Q: The target is the PTS IIA-like nitrogen-regulatory protein PtsN: MQISELLLPERIACQRQGSSKKRALEELARLLAGALPDFNDGEIFESLISRERLGSTGLGRGVALPHGRLKGLKAPVAALLTLQQGVDFDAIDGQPVDLLFALLVPDESTDEHLQILARLAEMFSDVDFCRQLRNCRDSAQCHELISRWDSRQQLTA

The starting minibinder is: QHFAHLSPEEIWYLSIQAIRRFMRGKMSPRQLYRRLRRIQFGGEGGEEDEEEDEELLRRFRRRNQ

Backbone model:
Amino acid sequence: MQISELLLPERIACQRQGSSKKRALEELARLLAGALPDFNDGEIFESLISRERLGSTGLGRGVALPHGRLKGLKAPVAALLTLQQGVDFDAIDGQPVDLLFALLVPDESTDEHLQILARLAEMFSDVDFCRQLRNCRDSAQCHELISRWDSRQQLTA
Amino acid sequence: QHFAHLSPEEIWYLSIQAIRRFMRGKMSPRQLYRRLRRIQFGGEGGEEDEEEDEELLRRFRRRNQ
């Protein structure tokens, strides 16, 4: 499964004003809710924050991977948020987070979910690509960058 | 000496720690995938990896009791 298949331009928000970890998670929940008519923002936010309370999902280098399980969800769904200024996320390297990829998964784990995590890790380890994502002002441009990255990785595998 | 009885929260916690190491250049993409797979489904890993994960689990469990 490609990262671009989990994500549509309407679930991408670029260069938003960052104010707090909680507000960033609320924005991600609103983005995710657009794909999930059977779930409200509150349910999605609670799933994300409940996981976050167990330990930060900050990966380092200004990147976070908020995530949660959602009962009744049939397939993984993602949202992407970039911020004009990073927010404190309790990341291991102490850096503020300005690039956030949220992932909701069905209650049952699958090998596909592991492939998604590994692919996200590869993508976010690419410093130049992350810089390109941070510079996007247009959600369609951002989605195209991710799609091109996905295609490139398939060709080099 | 395999992972048994990991909760979903413990699986995700270890997965995030593995990704953090990968992002710091501590393992290859292939090594990351193998580690994630072992965390999720169990199985044998290298002794060093198992010791690291057991220590991380002990810290996580103390913190979240």
């Amino acid at each position: 499964m490609q990262i671009s298949e989990l994500l549509l331009p309407e679930r991408i928000a670029c260069q938003r004003q960052g104010s707090s970890k909680k507000r960033a998670l609320e924005e991600l929940a609103r983005l995710l809710a657009g794909a999930l008519p059977d779930f409200n923002d509150g349910e999605i936010f609670e799933s994300l924050i409940s996981r976050e309370r167990l330990g930060s999902t900050g990966l380092g280098r200004g990147v976070a991977l908020p995530h949660g399980r959602l009962k009744g969800l049939k397939a993984p769904v993602a949202a992407l948020l970039t911020l004009q200024q990073g927010v404190d996320f309790d990341a291991i390297d102490g850096q503020p987070v300005d690039l956030l990829f949220a992932l909701l998964v069905p209650d049952e784990s699958t090998d596909e979910h592991l492939q998604i995590l590994a692919r996200l890790a590869e993508m976010f380890s690419d410093v130049d690509f992350c810089r390109q994502l941070r510079n996007c002002r247009d959600s369609a441009q951002c989605h195209e960058l991710i799609s091109r990255w996905d295609s490139r990785q398939q060709l080099t595998a | 000496q395999h992972f048994a009885h990991l909760s979903p929260e413990e699986i995700w916690y270890l997965s995030i720690q593995a990704i953090r190491r990968f992002m710091r250049g501590k393992m290859s993409p292939r090594q990351l995938y193998r580690r994630l797979r072992r965390i999720q489904f169990g199985g044998e890993g290298g002794e060093e990896d198992e010791e690291e994960d057991e220590e991380l689990l002990r810290r996580f469990r103390r913190r979240n009791q």

A: Every structure and binding effect discussed here is computed rather than measured.

Q: The first step is R24V/L32F. Binder Arg24 only grazes target Ile92, and binder Leu32 lightly touches target Ala118 and Ala121. Which direction does predicted binding move?

A: Downward. Val24 brushes target Arg61, while Phe32 settles against both alanines. Some contacts form elsewhere, but binder Phe22 loses target Ser125 and binder Pro29 loses target Glu122. The larger ring may shift how the helices sit, though neither mutation can be blamed alone.

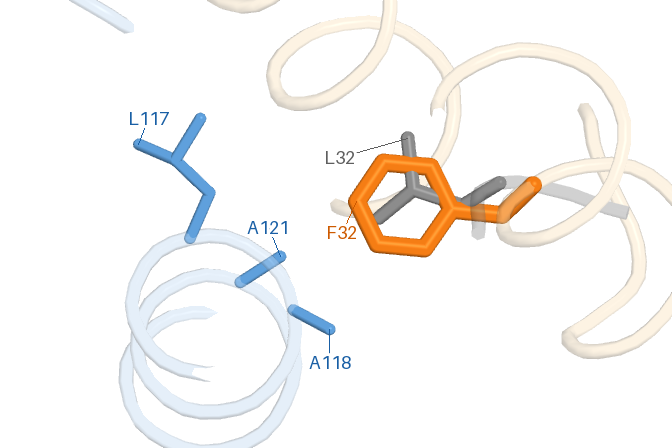
L32F is shown with the old side chain in gray, the new one in orange, and target Leu117, Ala118 and Ala121 in blue. Only one of the repeated predictions is pictured each time, with dashes for its possible hydrogen bonds; some don't hold up in repeat predictions, and the text doesn't count them.

Q: Ile16, in the binder's first helix, rests against target Leu59 and His67. What is your best estimate of whether I16M strengthens, weakens or preserves binding?

A: It weakens it, by this estimate. Met16 keeps target Leu59 but trades His67 for Leu65. Both side chains are hydrophobic, so the likely issue is shape: flexible methionine may fit less snugly than branched isoleucine.

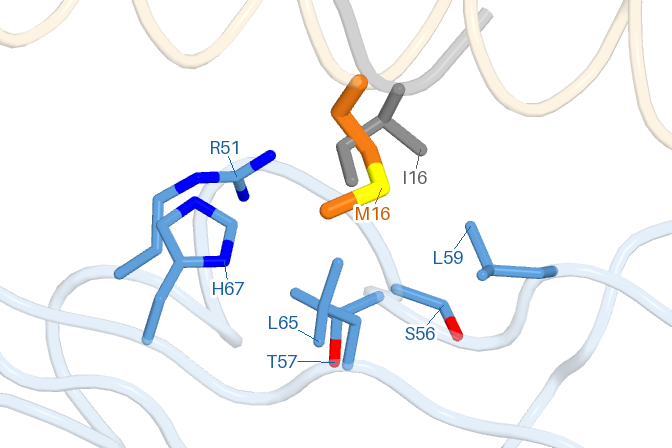
I16M is shown among target Leu59, Leu65 and His67.

Q: Binder Met23 lies against target Leu59, Phe124 and Ser125, and its backbone hydrogen-bonds to target Arg61. Binder Gln40 hydrogen-bonds to target Ser109 and touches Leu114. Does M23E/Q40E bind more tightly than the current lead?

A: No, far less tightly in the prediction, and the variant cannot be placed reliably on the target. Putting a charge into Met23's largely hydrophobic surroundings is a plausible cost, but the two mutations are not separated.

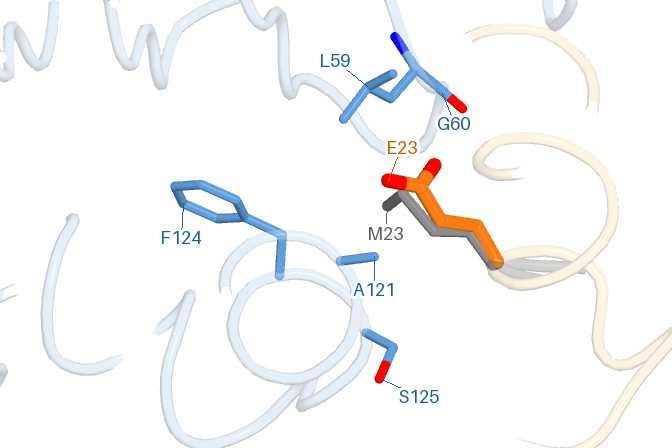
M23E is shown near target Leu59, Phe124 and Ser125, with the variant laid onto the earlier design's pose.

Q: Suppose M23Y alone replaces that same methionine. Would this become a poorer binder?

A: Yes, a far poorer one is predicted, again with no trustworthy bound arrangement. Tyrosine is uncharged, so the site may need methionine's slim, flexible shape as well as its hydrophobicity.

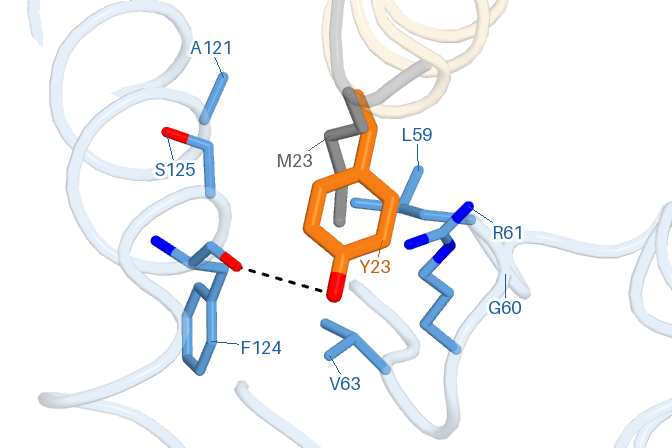
M23Y is shown among target Leu59, Arg61, Val63 and Phe124.

Q: Next door, binder Phe22 contacts Ala121, Glu122 and Ser125 on a target helix. If we swap in F22V, does the binder hold on any differently?

A: Yes, it is predicted to hold on better, and F22V becomes the current lead. Val22 keeps only target Ala121, but binder Met23 gains target Val63, binder Tyr33 leans on target Asp111, and binder Leu32 takes over target Ala118 from binder Leu36. Removing the bulky ring probably lets the surrounding side chains seat better.

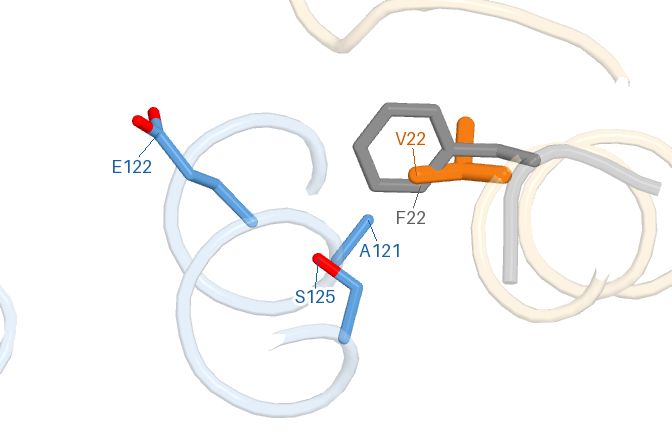
F22V is shown beside target Ala121, Glu122 and Ser125.

Q: Trp12, in the binder's first helix, covers target His67, Val105 and Leu117. Does W12D still hold on as well as before?

A: Yes, about as well by the prediction, and the current lead stays. Asp12 forms a salt bridge with target Arg51 and a hydrogen bond to His67. These polar interactions seem to offset the lost hydrophobic contact.

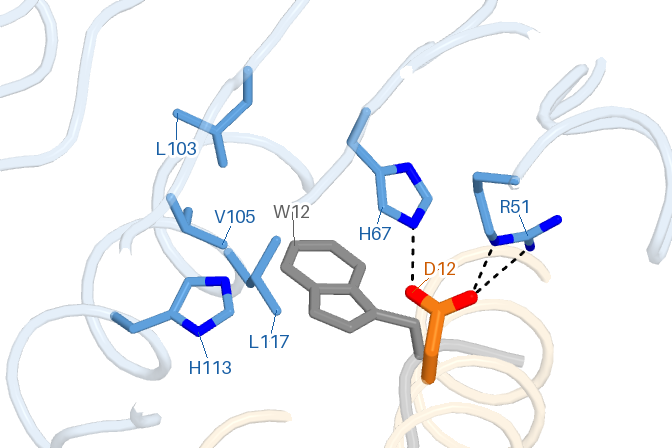
W12D is shown with target Arg51, His67, Val105 and Leu117.

Q: Phe41, in the binder's second helix, sits against target Leu114. Which direction does binding move with F41W?

A: Nowhere; the prediction stays about flat, so Phe41 remains. Trp41 keeps target Leu114 and reaches Thr110 and Asp111, but the broader contact brings no clear benefit.

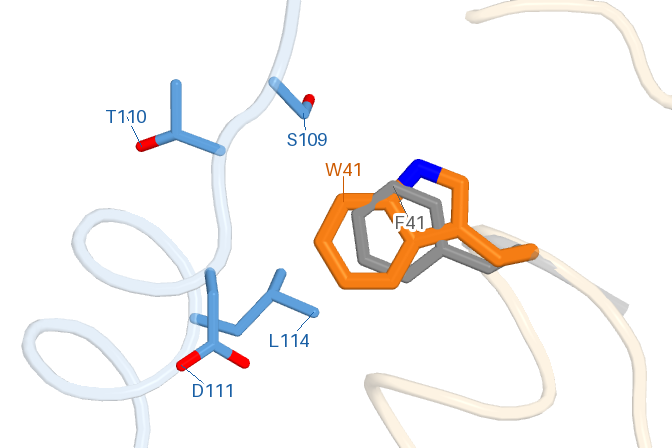
F41W is shown beside target Thr110, Asp111 and Leu114.

Q: In the current lead, Ile16 touches target Leu59, Leu65 and His67. Would you estimate that I16M strengthens, weakens or preserves binding here?

A: Weakens, by this estimate. This time Met16 keeps target Leu59 and His67 and exchanges Leu65 for Thr57. The lost partner differs from before, which suggests that overall fit matters more than any single contact.

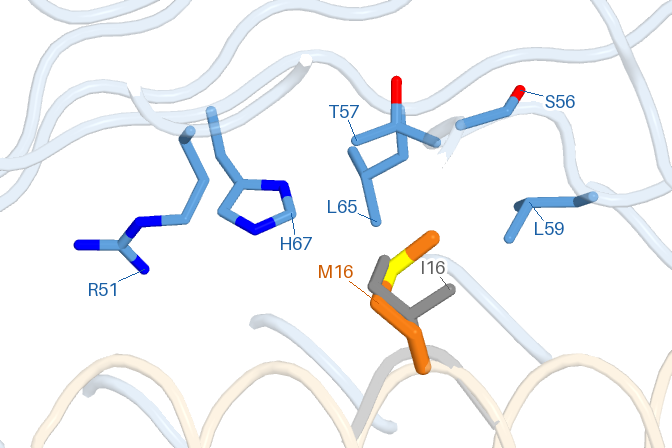
I16M is shown among target Thr57, Leu59, Leu65 and His67.

Q: Arg63, in the binder's third helix, just skims target Leu54 and Gly55. Does R63K bind more tightly than the current lead?

A: No, about as tightly in the prediction, so it is not kept. Lys63 makes no lasting contact with the target. The charge is unchanged, and there is probably little contact to lose.

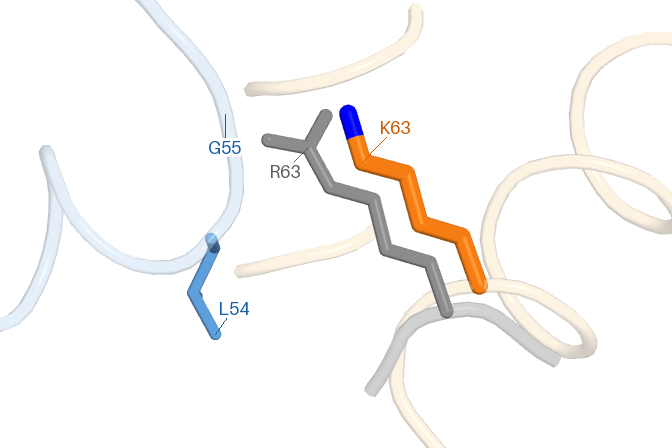
R63K is shown near target Leu54 and Gly55.

Q: Glu9, early in the binder's first helix, touches target Leu54 and forms a salt bridge with target Arg69. Suppose E9K is present. Would the binder be poorer?

A: Yes, it is expected to be poorer. Lys9 still touches Leu54, but the salt bridge disappears, and binder Gln40 no longer rests on target Ser109. Placing a positive charge beside the target's arginine is the likely cost.

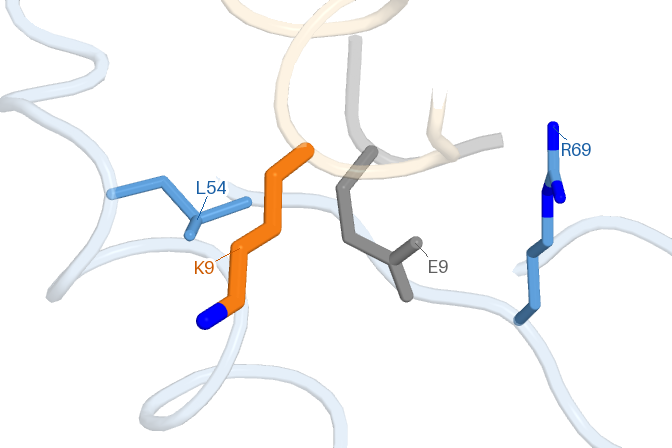
E9K is shown with target Leu54 and Arg69.

Q: Binder Pro8 also lies against target Arg69. If we swap in P8V, does the hold change?

A: Not really; the predicted hold is much the same, and Pro8 stays. Val8 keeps target Arg69 and adds Asp107. Other contacts come and go across the interface, apparently cancelling out.

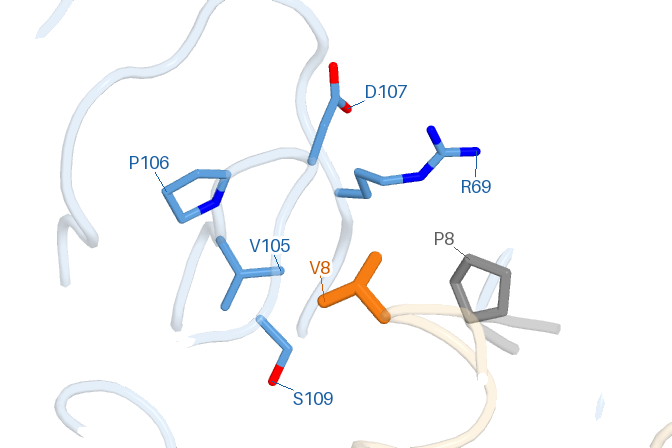
P8V is shown near target Arg69 and Asp107.

Q: Binder Val22 rests on target Ala121, and binder Phe41 on target Leu114. Does V22I/F41S still hold on as well as before?

A: No, it is predicted to hold on far less well. Ile22 only grazes target Ala121 and Ser125, Ser41 has no stable partner, and binder Tyr33 loses its hydrogen bond and packing with target Asp111. Removing the aromatic cover from Leu114 may hurt, as may extra bulk at binder position 22, but their shares are unknown.

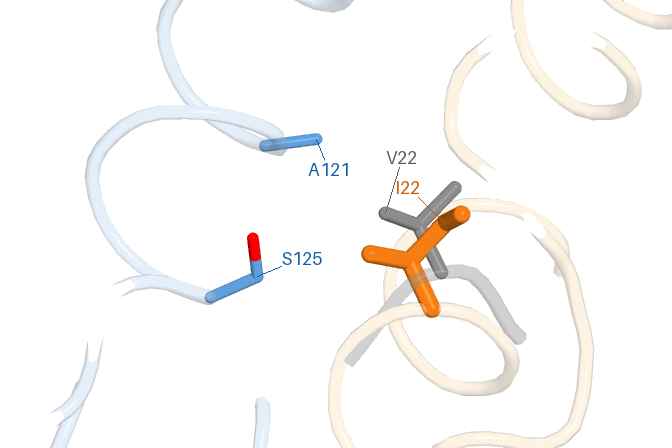
V22I is shown beside target Ala121 and Ser125.

Q: W12D/L56N changes binder Trp12, which lies on target His67, Val105 and Leu117, and binder Leu56, a third-helix residue with no regular target contact. Which direction does binding move?

A: It stays about level in the prediction, and neither mutation is kept. Asp12 again pairs with target Arg51 and His67. Asn56 stays off the target, which probably explains why it makes so little difference.

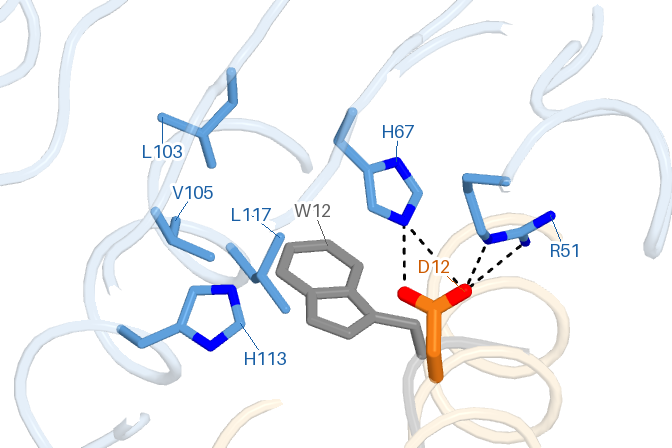
W12D is shown among target Arg51, His67, Val105 and Leu117.

Q: Tyr13, in the binder's first helix, only brushes target Arg51, while binder Phe41 touches target Leu114. What is your best estimate for Y13W/F41W?

A: It strengthens binding, by this estimate, and both mutations join the current lead. Trp13 lies against target Gly55, and Trp41 spans target Thr110, Asp111 and Leu114. F41W alone makes little difference on the same design, which points to Trp13 or to the pair together. Glycine leaves its backbone exposed, plausibly offering a surface for a broad ring.

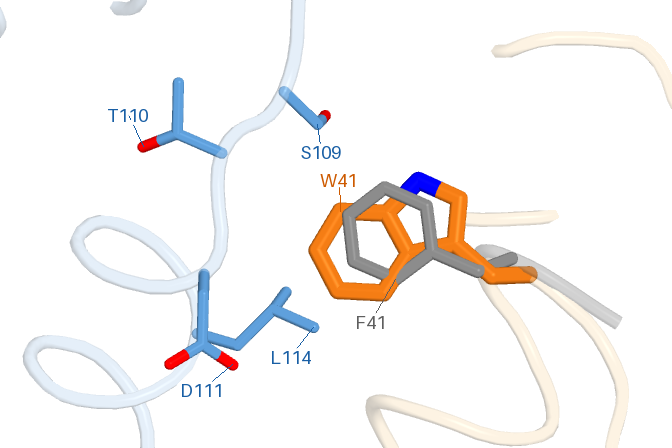
F41W is shown with target Ser109, Thr110, Asp111 and Leu114.

Q: Ser15, in the binder's first helix, makes no persistent target contact. Does S15H bind more tightly than the current lead?

A: Yes, more tightly as modelled, so it is carried forward. His15 reaches target Leu114 and Leu117. Its ring probably fills a space that serine is too short to occupy.

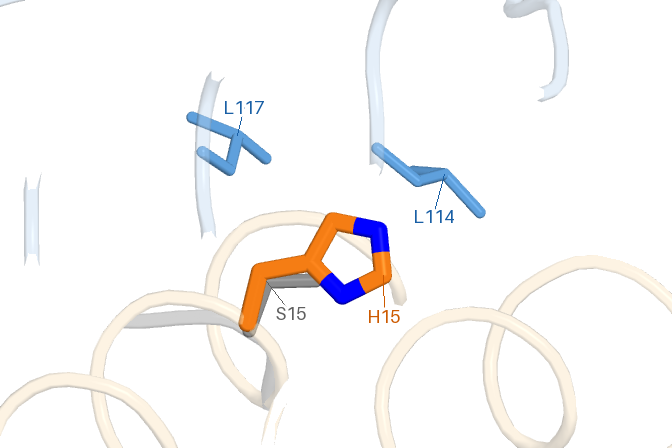
S15H is shown beside target Leu114 and Leu117.

Q: Binder Trp12 still covers target His67, Val105 and Leu117. Suppose W12D is present now. Would the binder be poorer?

A: No, it is predicted to be about as good, and Trp12 stays. Asp12 makes the same bonds to target Arg51 and His67. Binder Pro8 loses target Arg69, binder Glu9 loses its salt bridge, and binder His15 loses target Leu114. The contacts do not explain why these losses cost so little.

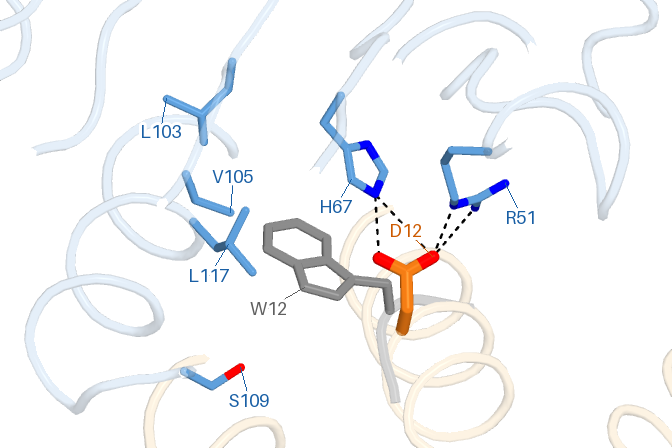
W12D is shown near target Arg51, His67, Val105 and Leu117.

Q: Binder Glu9 touches target Leu54 and pairs with target Arg69. If we swap in E9D, does the binder hold on any differently?

A: Not really, according to the prediction, so Glu9 remains. Asp9 preserves both interactions. Taken with E9K, this suggests that charge matters more than length here.

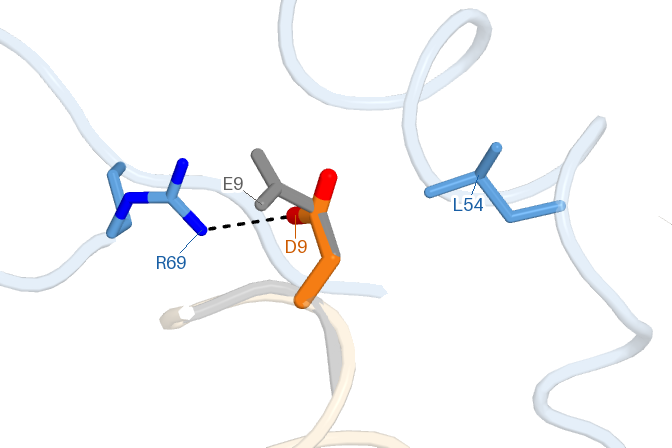
E9D is shown with target Leu54 and Arg69.

Q: E9D/I16M changes that same glutamate along with binder Ile16, which contacts target Leu59, Leu65 and His67. Does it still hold on as well?

A: No, its computed hold is weaker. Asp9 keeps its partners, while Met16 trades target His67 for Thr57. Binder His15 loses both target leucines, and binder Arg63 loses a hydrogen bond to the backbone of target Leu54. E9D alone is neutral, so methionine is the likely cause.

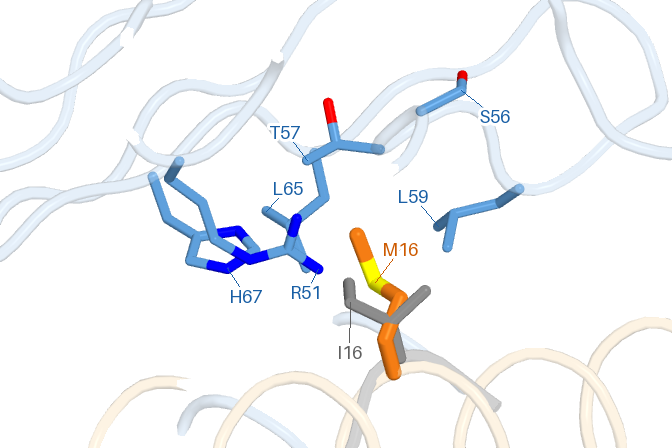
I16M is shown beside target Thr57, Leu59, Leu65 and His67.

Q: Ser7 sits in a binder loop without any settled target contact. Which direction does binding move with S7T?

A: Nowhere much in the prediction, and Ser7 stays. Thr7 is also clear of the target. Binder Arg63 loses its hydrogen bond to target Leu54, at no evident cost.

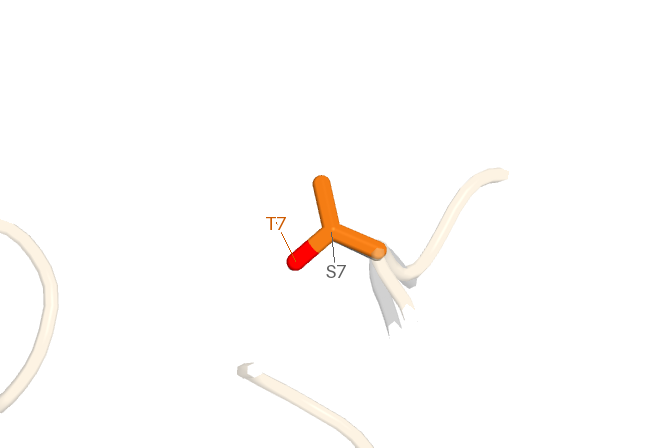
S7T is shown with no target residue close enough to be drawn.

Q: Where does that leave the design?

A: The best design overall carries Y13W/S15H/F22V/F41W. It is predicted to bind far better than the start, and its interface is modelled with confidence.

Its sequence is: QHFAHLSPEEIWWLHIQAIRRVMRGKMSPRQLYRRLRRIQWGGEGGEEDEEEDEELLRRFRRRNQ

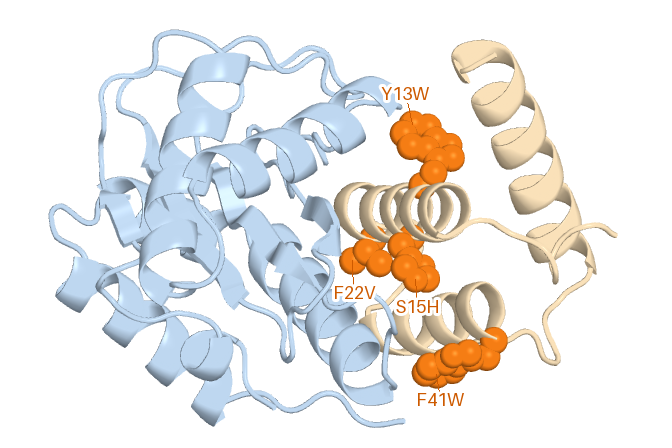
The whole final complex is shown with the target in pale blue, the binder in pale orange, and the side chains that differ from the start as orange spheres.

Q: What does this target want from a binder?

A: The predictions favor a first helix with closely fitted hydrophobic side chains around target Leu59 and Ala121: branched Ile16, Ile19, small Val22 and flexible Met23. Beside them, binder Arg20 hydrogen-bonds to the backbone of target Ser56 and Gly58, though neither it nor Ile19 is varied. The predictions also favor histidine at binder position 15, against target Leu114 and Leu117, and an acidic residue at position 9, facing target Arg69. Binder position 12 accepts either tryptophan for packing or aspartate for polar bonds.

On the second helix, binder Tyr33 and Arg37 bond to target Asp111, while an aromatic residue at position 41 covers target Leu114. Tryptophan there is favored in combination with binder Trp13 over target Gly55. The third helix adds contacts around target Leu54.

The changes to avoid, by these predictions, are methionine at binder position 16, tyrosine at 23 and lysine at 9, along with the pairs R24V/L32F, M23E/Q40E and V22I/F41S. A side chain that touches more of the target is not reliably better, since fit and charge appear to matter more than size.